# A nanobody against a cyanobacterial sugar ABC transporter permease

An arginine projected from a glutamate-rich helix, a positive charge on a largely acidic site that also took in a neighbouring strand. The target was a sugar ABC transporter permease from Cyanophyceae, possibly a single domain of it, and the binder was a nanobody. No experimental measurements were used, so all structures and binding effects here are computational predictions.

Target sequence: MTIAPNVELTFTFQDPDLSPEKQEKLTQTLWQQMRSLEGVKVDRVADPNPPEGNRALGAFLWGLLQAEVSVASLKNLFGFVGDRLGNKPIKIKAKFADGREIELEVSSREELAAAEETIKRLSQSM

Starting nanobody: QVQLQESGGGLVQAGGSLRLSCAASGSISDKVLVGWYRQAPGKQREFVAISKGGVTLYAGSVKGRFTISRDNAKNTVYLQMNSLEPEDTAVYYCNVFTPEGQYWGQGTQVTVSA

Structure prediction before any mutation:
């Protein structure tokens, strides 16, 4: 049995029209929902300069989520992202098993679907 | 099987423009994922642009300067490159993905002088 290689995806969905509190709530909600997806391991991105003091538990950047996902599960992950974020601007950084990296910027479901296919194709053409 | 031939590369000064063409030997419908990639000396081949079904996506480094387009009647894919910089110097490759497989062209050299 051949194990399909995982792709590391970093989603950036920071919305300057939202307050920091609303951006944090959105990020936490998406993280909790994404971690329930089959074949997806998702984490929040730690703040490299976390606030000091006793309130710094789990200091993480809002508007960023990082996922490790199998090629087979890309459709589920991208379908979820499309359903939740719709036509909002999303930056996607993909890192492949061979070390290649790409960045894509999408702002529609159609662009998100094209990004999914591109990432799938690149992961299969090592 | 599909054969691809790039053309339009050359030497251009920074700030200039070039238009690359990629002629395909077979039909390239809107369902075919087409794209441009580039490889600079000593670097891995990197994504530049793709087109499928009227949708285009670009690498962040070229967005706003490069435009992918296609003429399905001529089985040709284009890359309009504006505001060229020396960092754009590379061999540019056309790529198509069909149900039968993935196909690459031989590449065309683009050299941007300071």
């Amino acid at each position: 049995m051949t194990i399909a290689p995982n792709v590391e995806l970093t989603f950036t969905f920071q919305d300057p029209d939202l307050s920091p509190e609303k951006q944090e709530k959105l990020t936490q909600t998406l993280w909790q929902q994404m971690r329930s997806l089959e074949g997806v391991k998702v984490d929040r991105v730690a703040d490299p300069n976390p606030p000091e003091g006793n309130r710094a538990l789990g200091a993480f950047l809002w508007g960023l989520l990082q996922a490790e996902v199998s090629v087979a599960s890309l459709k589920n992950l991208f379908g979820f992202v499309g359903d939740r974020l719709g036509n909002k601007p999303i930056k996607i950084k993909a890192k492949f098993a061979d070390g290649r990296e790409i960045e894509l910027e999408v702002s529609s479901r159609e662009e998100l679907a094209a990004a999914e296919e591109t990432i799938k194709r690149l992961s299969q053409s090592m | 099987q599909v054969q691809l031939q790039e053309s339009g590369g050359g030497l251009v000064q920074a700030g200039g423009s070039l238009r690359l063409s990629c002629a395909a030997s077979g039909s390239i419908s809107d369902k075919v994922l087409v794209g441009w990639y580039r490889q600079a000396p000593g670097k891995q081949r990197e994504f530049v642009a793709i087109s499928k079904g009227g949708v285009t996506l670009y690498a962040g480094s070229v967005k706003g300067r490069f435009t992918i387009s296609r003429d399905n009647a001529k089985n040709t894919v284009y890359l309009q490159m504006n505001s060229l910089e020396p960092e754009d110097t590379a061999v540019y490759y056309c790529n198509v993905f069909t149900p039968e497989g993935q196909y690459w062209g031989q590449g065309t050299q683009v050299t941007v002088s300071a």

Numbering ran sequentially along each chain, without an antibody scheme. Every mutation was in the nanobody, and each mutant was built on and compared with the baseline, the best design up to that point.

## CDR2 and CDR3 across the helix and strand

The first mutant was K52->H + L57->N. In CDR2, K52 had formed a salt bridge with target E117, while L57 lay against target V106, E111, A114 and A115. With both mutations applied, predicted binding went down. No reliable pose emerged, but losing an ion pair and putting an amide on a mostly nonpolar patch were both plausible costs.

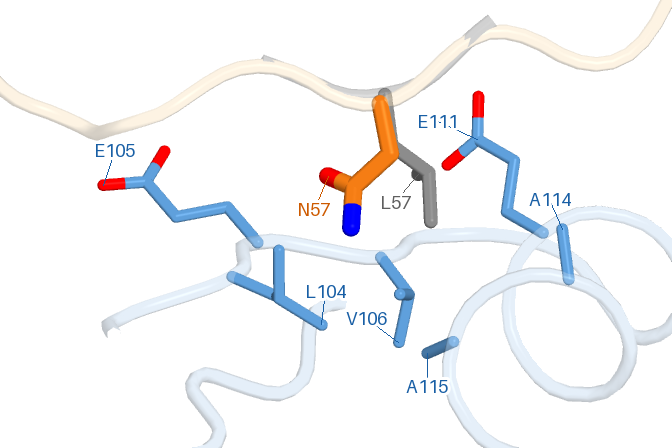
L57->N near target V106, A114 and A115, with the old side chain gray, the new one orange and target residues blue. Here and below, any dashes link polar atoms that lie close in one sampled model; the text goes by what most predictions agree on, which may be fewer bonds.

T56->I + Y58->R changed two CDR2 residues that had only grazed the target, T56 at E111 and Y58 at E103 and L104. This variant was expected to bind less tightly than the baseline. Its placement was uncertain, and such faint original contacts did not explain the loss.

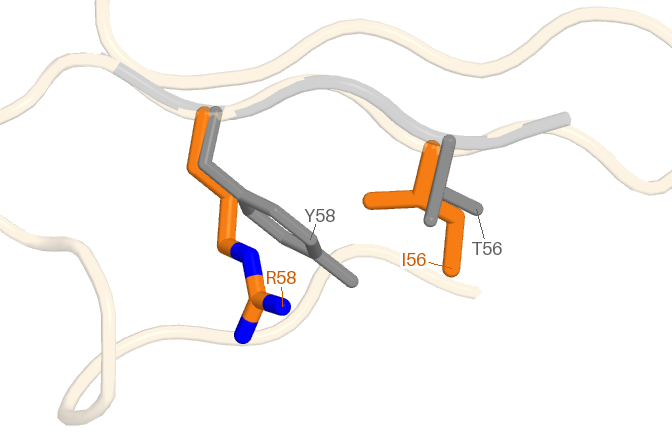
Y58->R and T56->I, with no target residue close enough to be drawn.

L57->F + T98->P + Q102->S enlarged the leucine on the nonpolar patch and altered CDR3, where T98 had no steady contact and Q102 brushed target S125. Together they lowered predicted affinity. Without a dependable pose, no single mutation could be blamed.

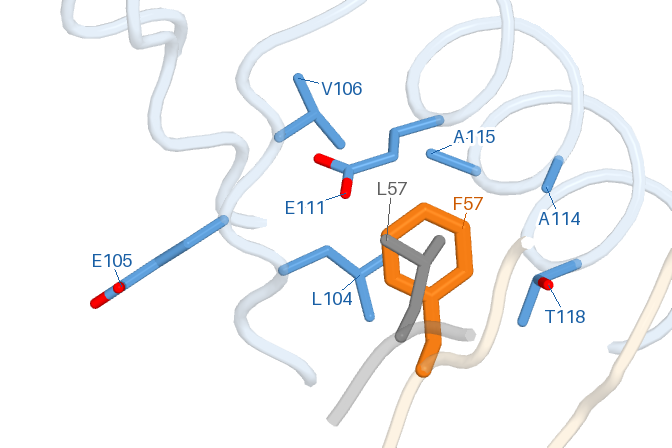
L57->F beside target L104, V106, A114 and A115.

K52->R + F97->I replaced the partner of target E117 and the CDR3 ring resting on target R121. Once these were made, the modelled grip loosened. The complex was poorly defined, and keeping a positive charge at 52 had not been enough to protect it.

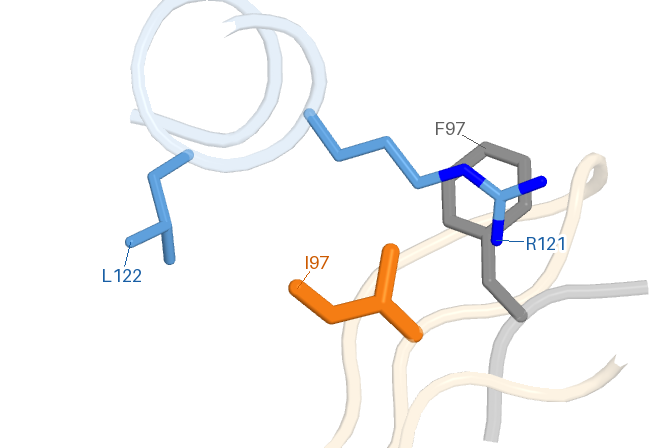
F97->I beside target R121 and L122.

L57->F + F97->I + T98->P recombined earlier mutations, at the nonpolar patch, the ring on target R121 and the unengaged threonine. Predicted binding went up, and this became the baseline. F57 reached target L104 while keeping V106, A114 and A115. I97 lay against target R121 and S125, with a backbone hydrogen bond to R121, and P98 skimmed R121. Binder V55 gained target A114, although the K52 salt bridge, L33's contact with target E117 and F47's with target L104 were lost. Each mutation had already appeared in a losing mutant, so the benefit seemed to depend on the combination.

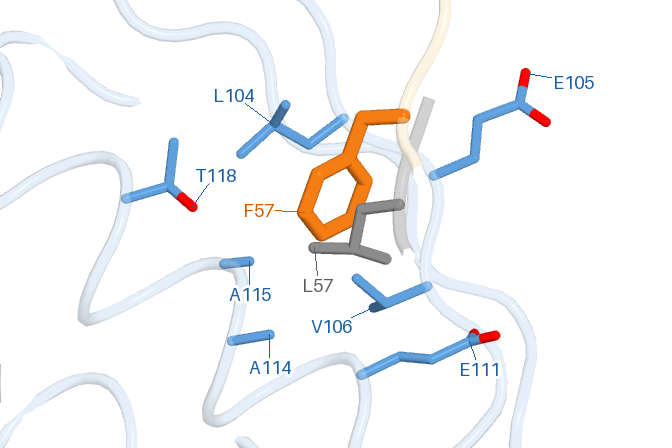
L57->F among target L104, V106, E111, A114 and A115.

## CDR1 and CDR2 along the helix

L33->G + Y58->D removed a CDR1 side chain resting on target T118 and replaced a tyrosine that grazed target E103. The pair greatly weakened the predicted interaction and gave no trustworthy pose. Glycine probably left a gap, and aspartate may have been repelled by the acidic strand.

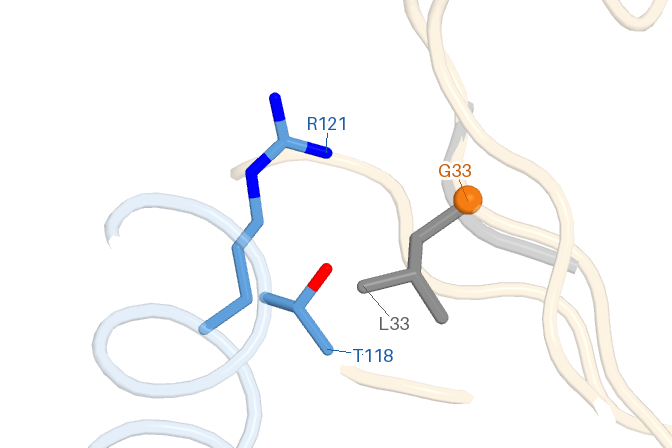
L33->G beside target T118 and R121.

K31->D reversed the charge of a CDR1 residue that made a backbone hydrogen bond to target R121. With this single change, predicted binding rose sharply, and the mutant became the baseline. D31 kept the hydrogen bond and showed no new contact. The likely gain was electrostatic, since a positive charge near the arginine had become negative.

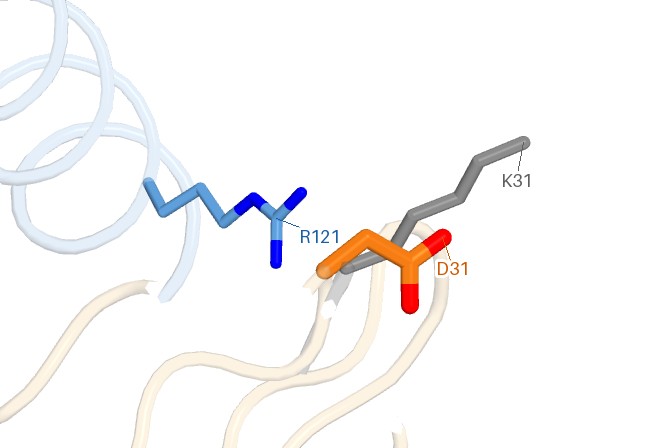
K31->D beside target R121.

Next came V32->D + K52->V + V55->R. V32 had brushed target R121, K52 now sat near that arginine's like charge, and V55 lay on target E111 and A114. The variant was expected to bind far less tightly. No pose was convincing, though a bulky arginine may have fitted badly where valine met the helix.

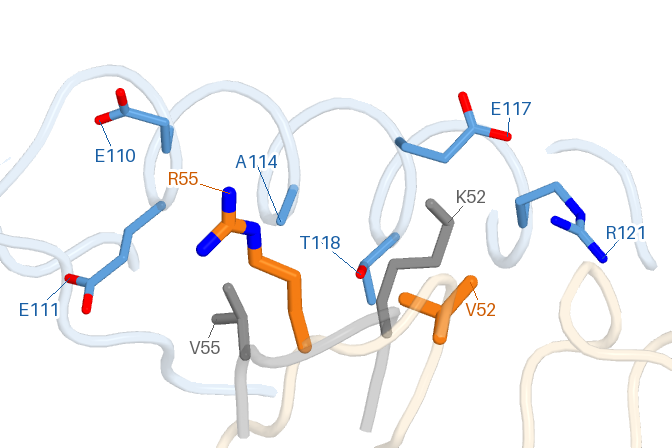
V55->R and K52->V facing target E111, A114, E117 and R121.

V32->D + K52->I changed the same two neighbours of target R121 while leaving V55 alone. It raised predicted affinity and was carried forward. D32 still only grazed R121, whereas I52 settled against target A114 and E117. Exchanging a repulsive charge for nonpolar contact was the likeliest reason, although neither mutation was tested alone. In this new baseline, D31 also formed a salt bridge with target R121.

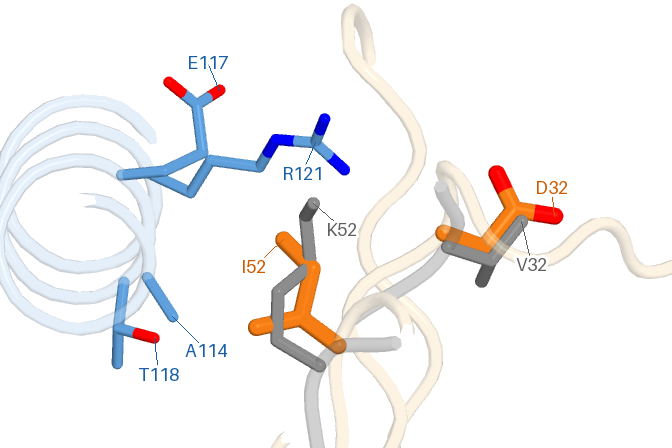
K52->I and V32->D near target A114, E117, T118 and R121.

## The patch between strand and helix

L33->F + F57->S enlarged the leucine lying on target T118 and R121 and removed the ring covering target L104, V106, A114 and A115. The modelled grip became much looser, with no settled pose. Serine was probably too small and polar for the patch, and F33 may have crowded the helix.

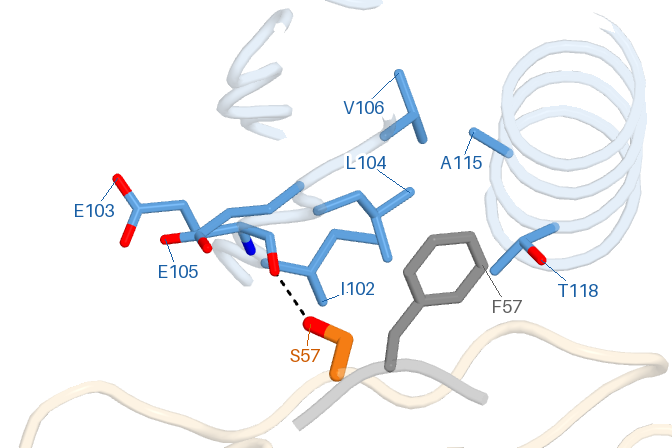
F57->S near target L104, V106, A115 and T118.

I52->F + F57->I + P98->M altered the contact with target A114 and E117, the ring on the patch and the proline skimming target R121. Predicted binding fell steeply. F52 kept the same partners, I57 traded target V106 for E111, and M98 found no steady contact. Binder F47 regained target L104, but the D31 and K63 salt bridges (to target R121 and E105) and Q102's hydrogen bond to the target S125 backbone disappeared. Such scattered changes suggested that the whole nanobody had shifted.

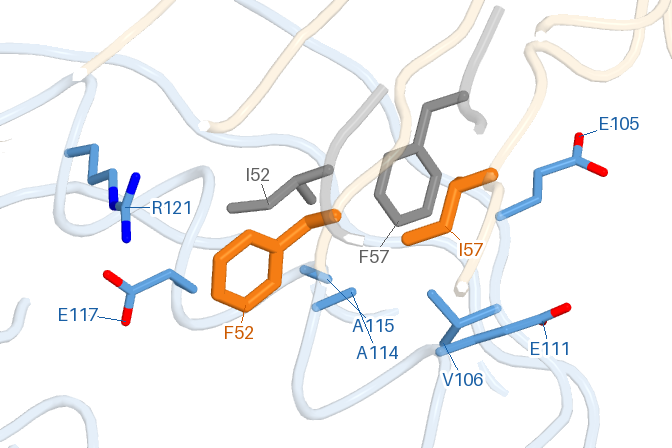
F57->I and I52->F near target V106, E111, A114 and E117.

I50->L + F57->M + P98->K changed a CDR2 residue resting on target T118, along with the same ring and proline. This weakened the predicted interaction. L50 kept T118, but M57 missed target V106 and K98 made no lasting contact. Binder P99 left target R121, while F47 again met target L104. A flexible methionine may have covered the patch less well, and losing proline may have relaxed CDR3.

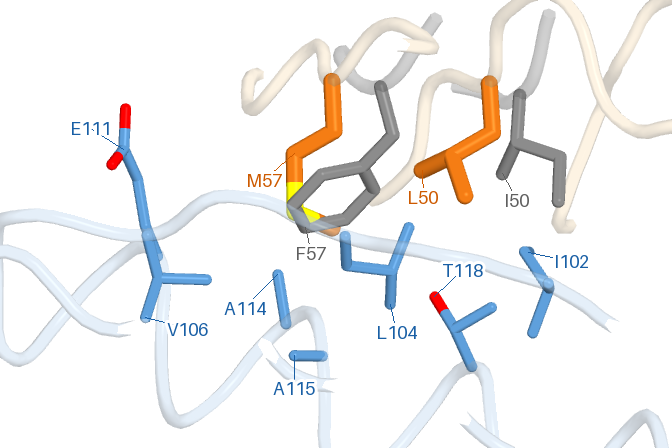
F57->M and I50->L near target L104, V106, A115 and T118.

## The surroundings of R121 and S125

In D32->Y + L33->I + Q102->R, D32 had grazed target R121, L33 had lain on target T118 and R121, and Q102 had hydrogen-bonded to the target S125 backbone. With these applied, predicted binding went down. Y32 and I33 kept similar contacts, but R102, though still against S125, lost the hydrogen bond and approached target R100, a possible source of repulsion. Binder D31's salt bridge and P99's contact with R121 also went.

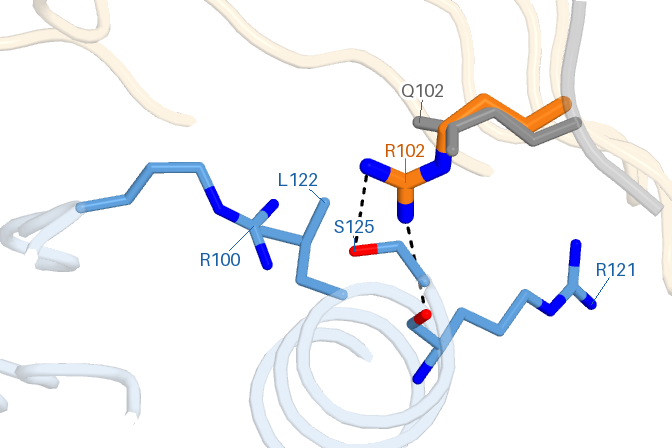
Q102->R near target R100, R121, L122 and S125.

I50->L + I97->T replaced isoleucines lying on target T118 and on target R121 and S125, respectively. The variant was expected to bind about as well as the baseline, which was retained. L50 only brushed target L104 and T118, and T97 gave up S125 but kept its packing and backbone bond with R121. The D31 salt bridge was lost, while binder L33 gained target L122, perhaps in compensation.

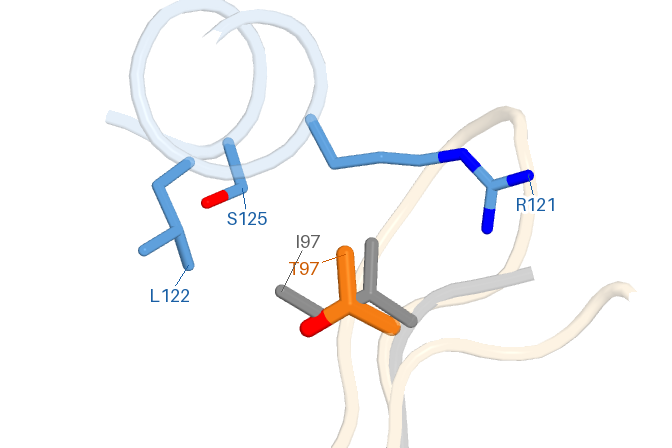
I97->T beside target R121, L122 and S125.

D31->I + I50->E replaced the aspartate paired with target R121 and the isoleucine on target T118. Predicted affinity dropped far below the baseline. No pose could be trusted, but removing a well-placed charge and forcing another against the helix could each have been costly.

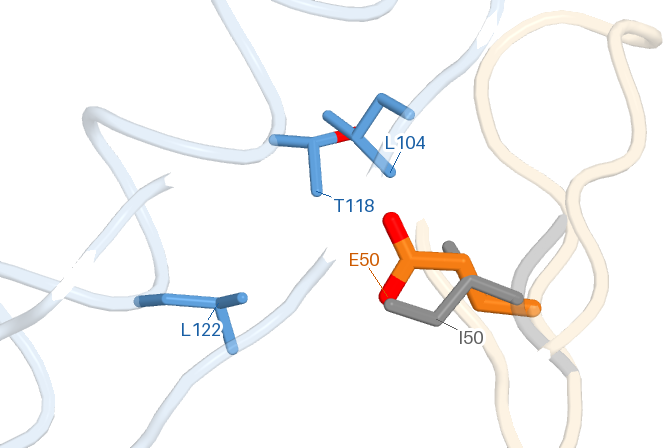
I50->E near target L104, T118 and L122.

D31->E lengthened the acidic side chain paired with target R121. The modelled grip stayed about as tight, and D31 was kept. E31 held the backbone hydrogen bond without the salt bridge, suggesting that nearby negative charge mattered more than an exact ion pair.

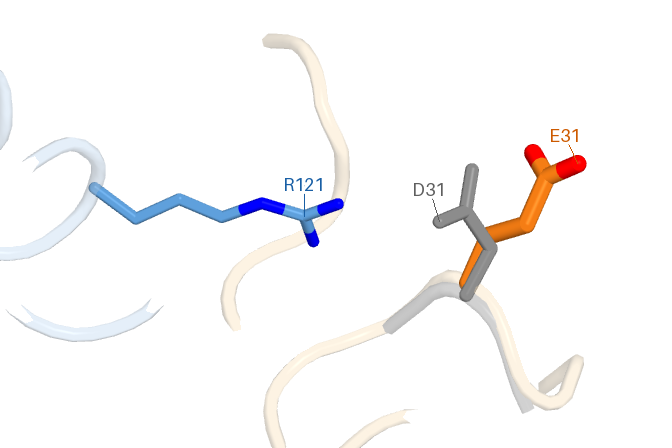
D31->E beside target R121.

L33->Y + F57->L + I97->V changed three packing residues, which had covered target T118 and R121, the nonpolar patch, and target R121 and S125, respectively. Predicted binding went down heavily, leaving no clear pose. Extra bulk at 33 and reduced coverage at 57 and 97 were all possible causes.

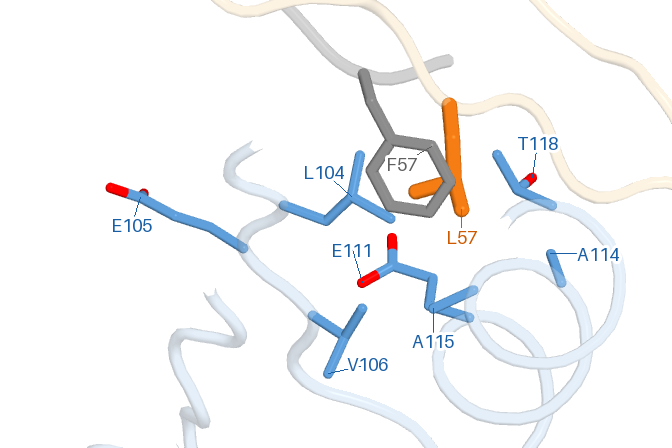
F57->L near target L104, V106, A114 and A115.

D32->R + P99->K introduced positive charges where D32 had grazed target R121 and P99 had rested on it. The pair left the predicted interaction about the same and was not adopted. Both new residues only skimmed R121, and the D31 salt bridge was lost. Their long side chains may have kept the charges in solvent.

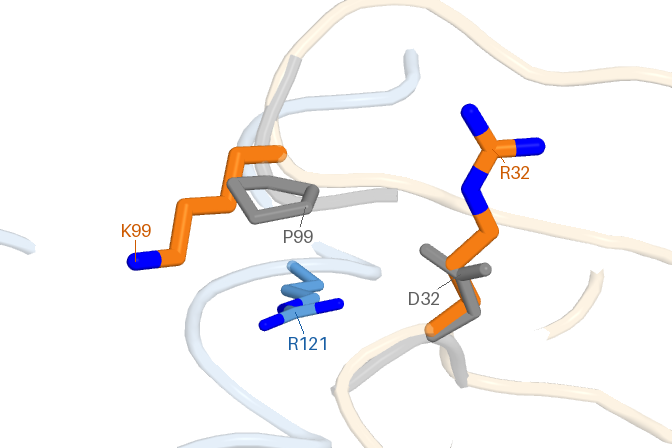
P99->K and D32->R near target R121.

Q102->S shortened the glutamine that lay against target S125 and hydrogen-bonded to its backbone. Predicted binding stayed flat, and the baseline stood. S102 only brushed S125, and the D31 salt bridge again vanished, so neither polar contact appeared essential.

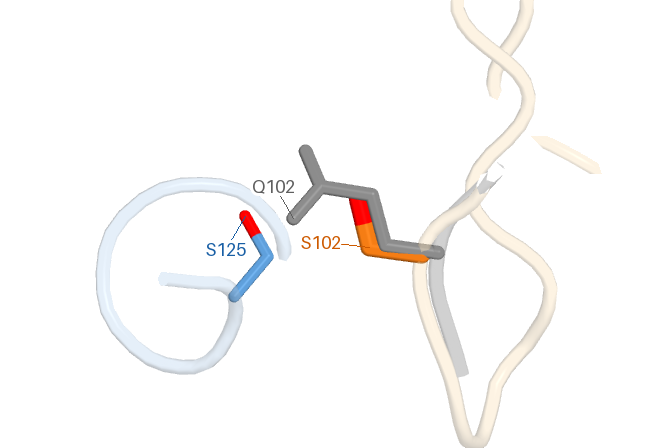
Q102->S beside target S125.

## The whole interface

The best design carried K31->D + V32->D + K52->I + L57->F + F97->I + T98->P. It was predicted to bind far better than the starting nanobody, with a confidently modelled interface.

Final nanobody: QVQLQESGGGLVQAGGSLRLSCAASGSISDDDLVGWYRQAPGKQREFVAISIGGVTFYAGSVKGRFTISRDNAKNTVYLQMNSLEPEDTAVYYCNVIPPEGQYWGQGTQVTVSA

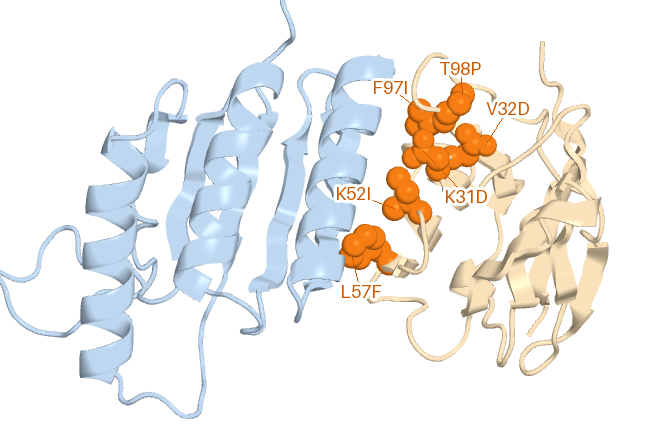
The final complex, with the target pale blue, the nanobody pale orange and side chains that differ from the start as orange spheres.

The predictions favored an acidic residue at binder position 31, near target R121, with aspartate and glutamate serving about equally. Along the helix they favored aliphatic side chains: L33 and I50 on target T118, I52 on A114 and E117, and V55 on E110, E111 and A114. Phenylalanine at 57 spanned the target's L104, V106, A114 and A115, and was favored together with I97 and P98, although threonine was tolerated at 97. In the framework, F47 on target I102 and K63 paired with target E105 held the strand but were never varied. Positions 32, 99 and 102 appeared more forgiving.

The clearest thing to avoid was lysine at 31. Judging from combined mutations only, the predictions also disfavored charge at 50 or 55, glycine or aromatic rings at 33, smaller or polar replacements for F57, and arginine at 102 near target R100.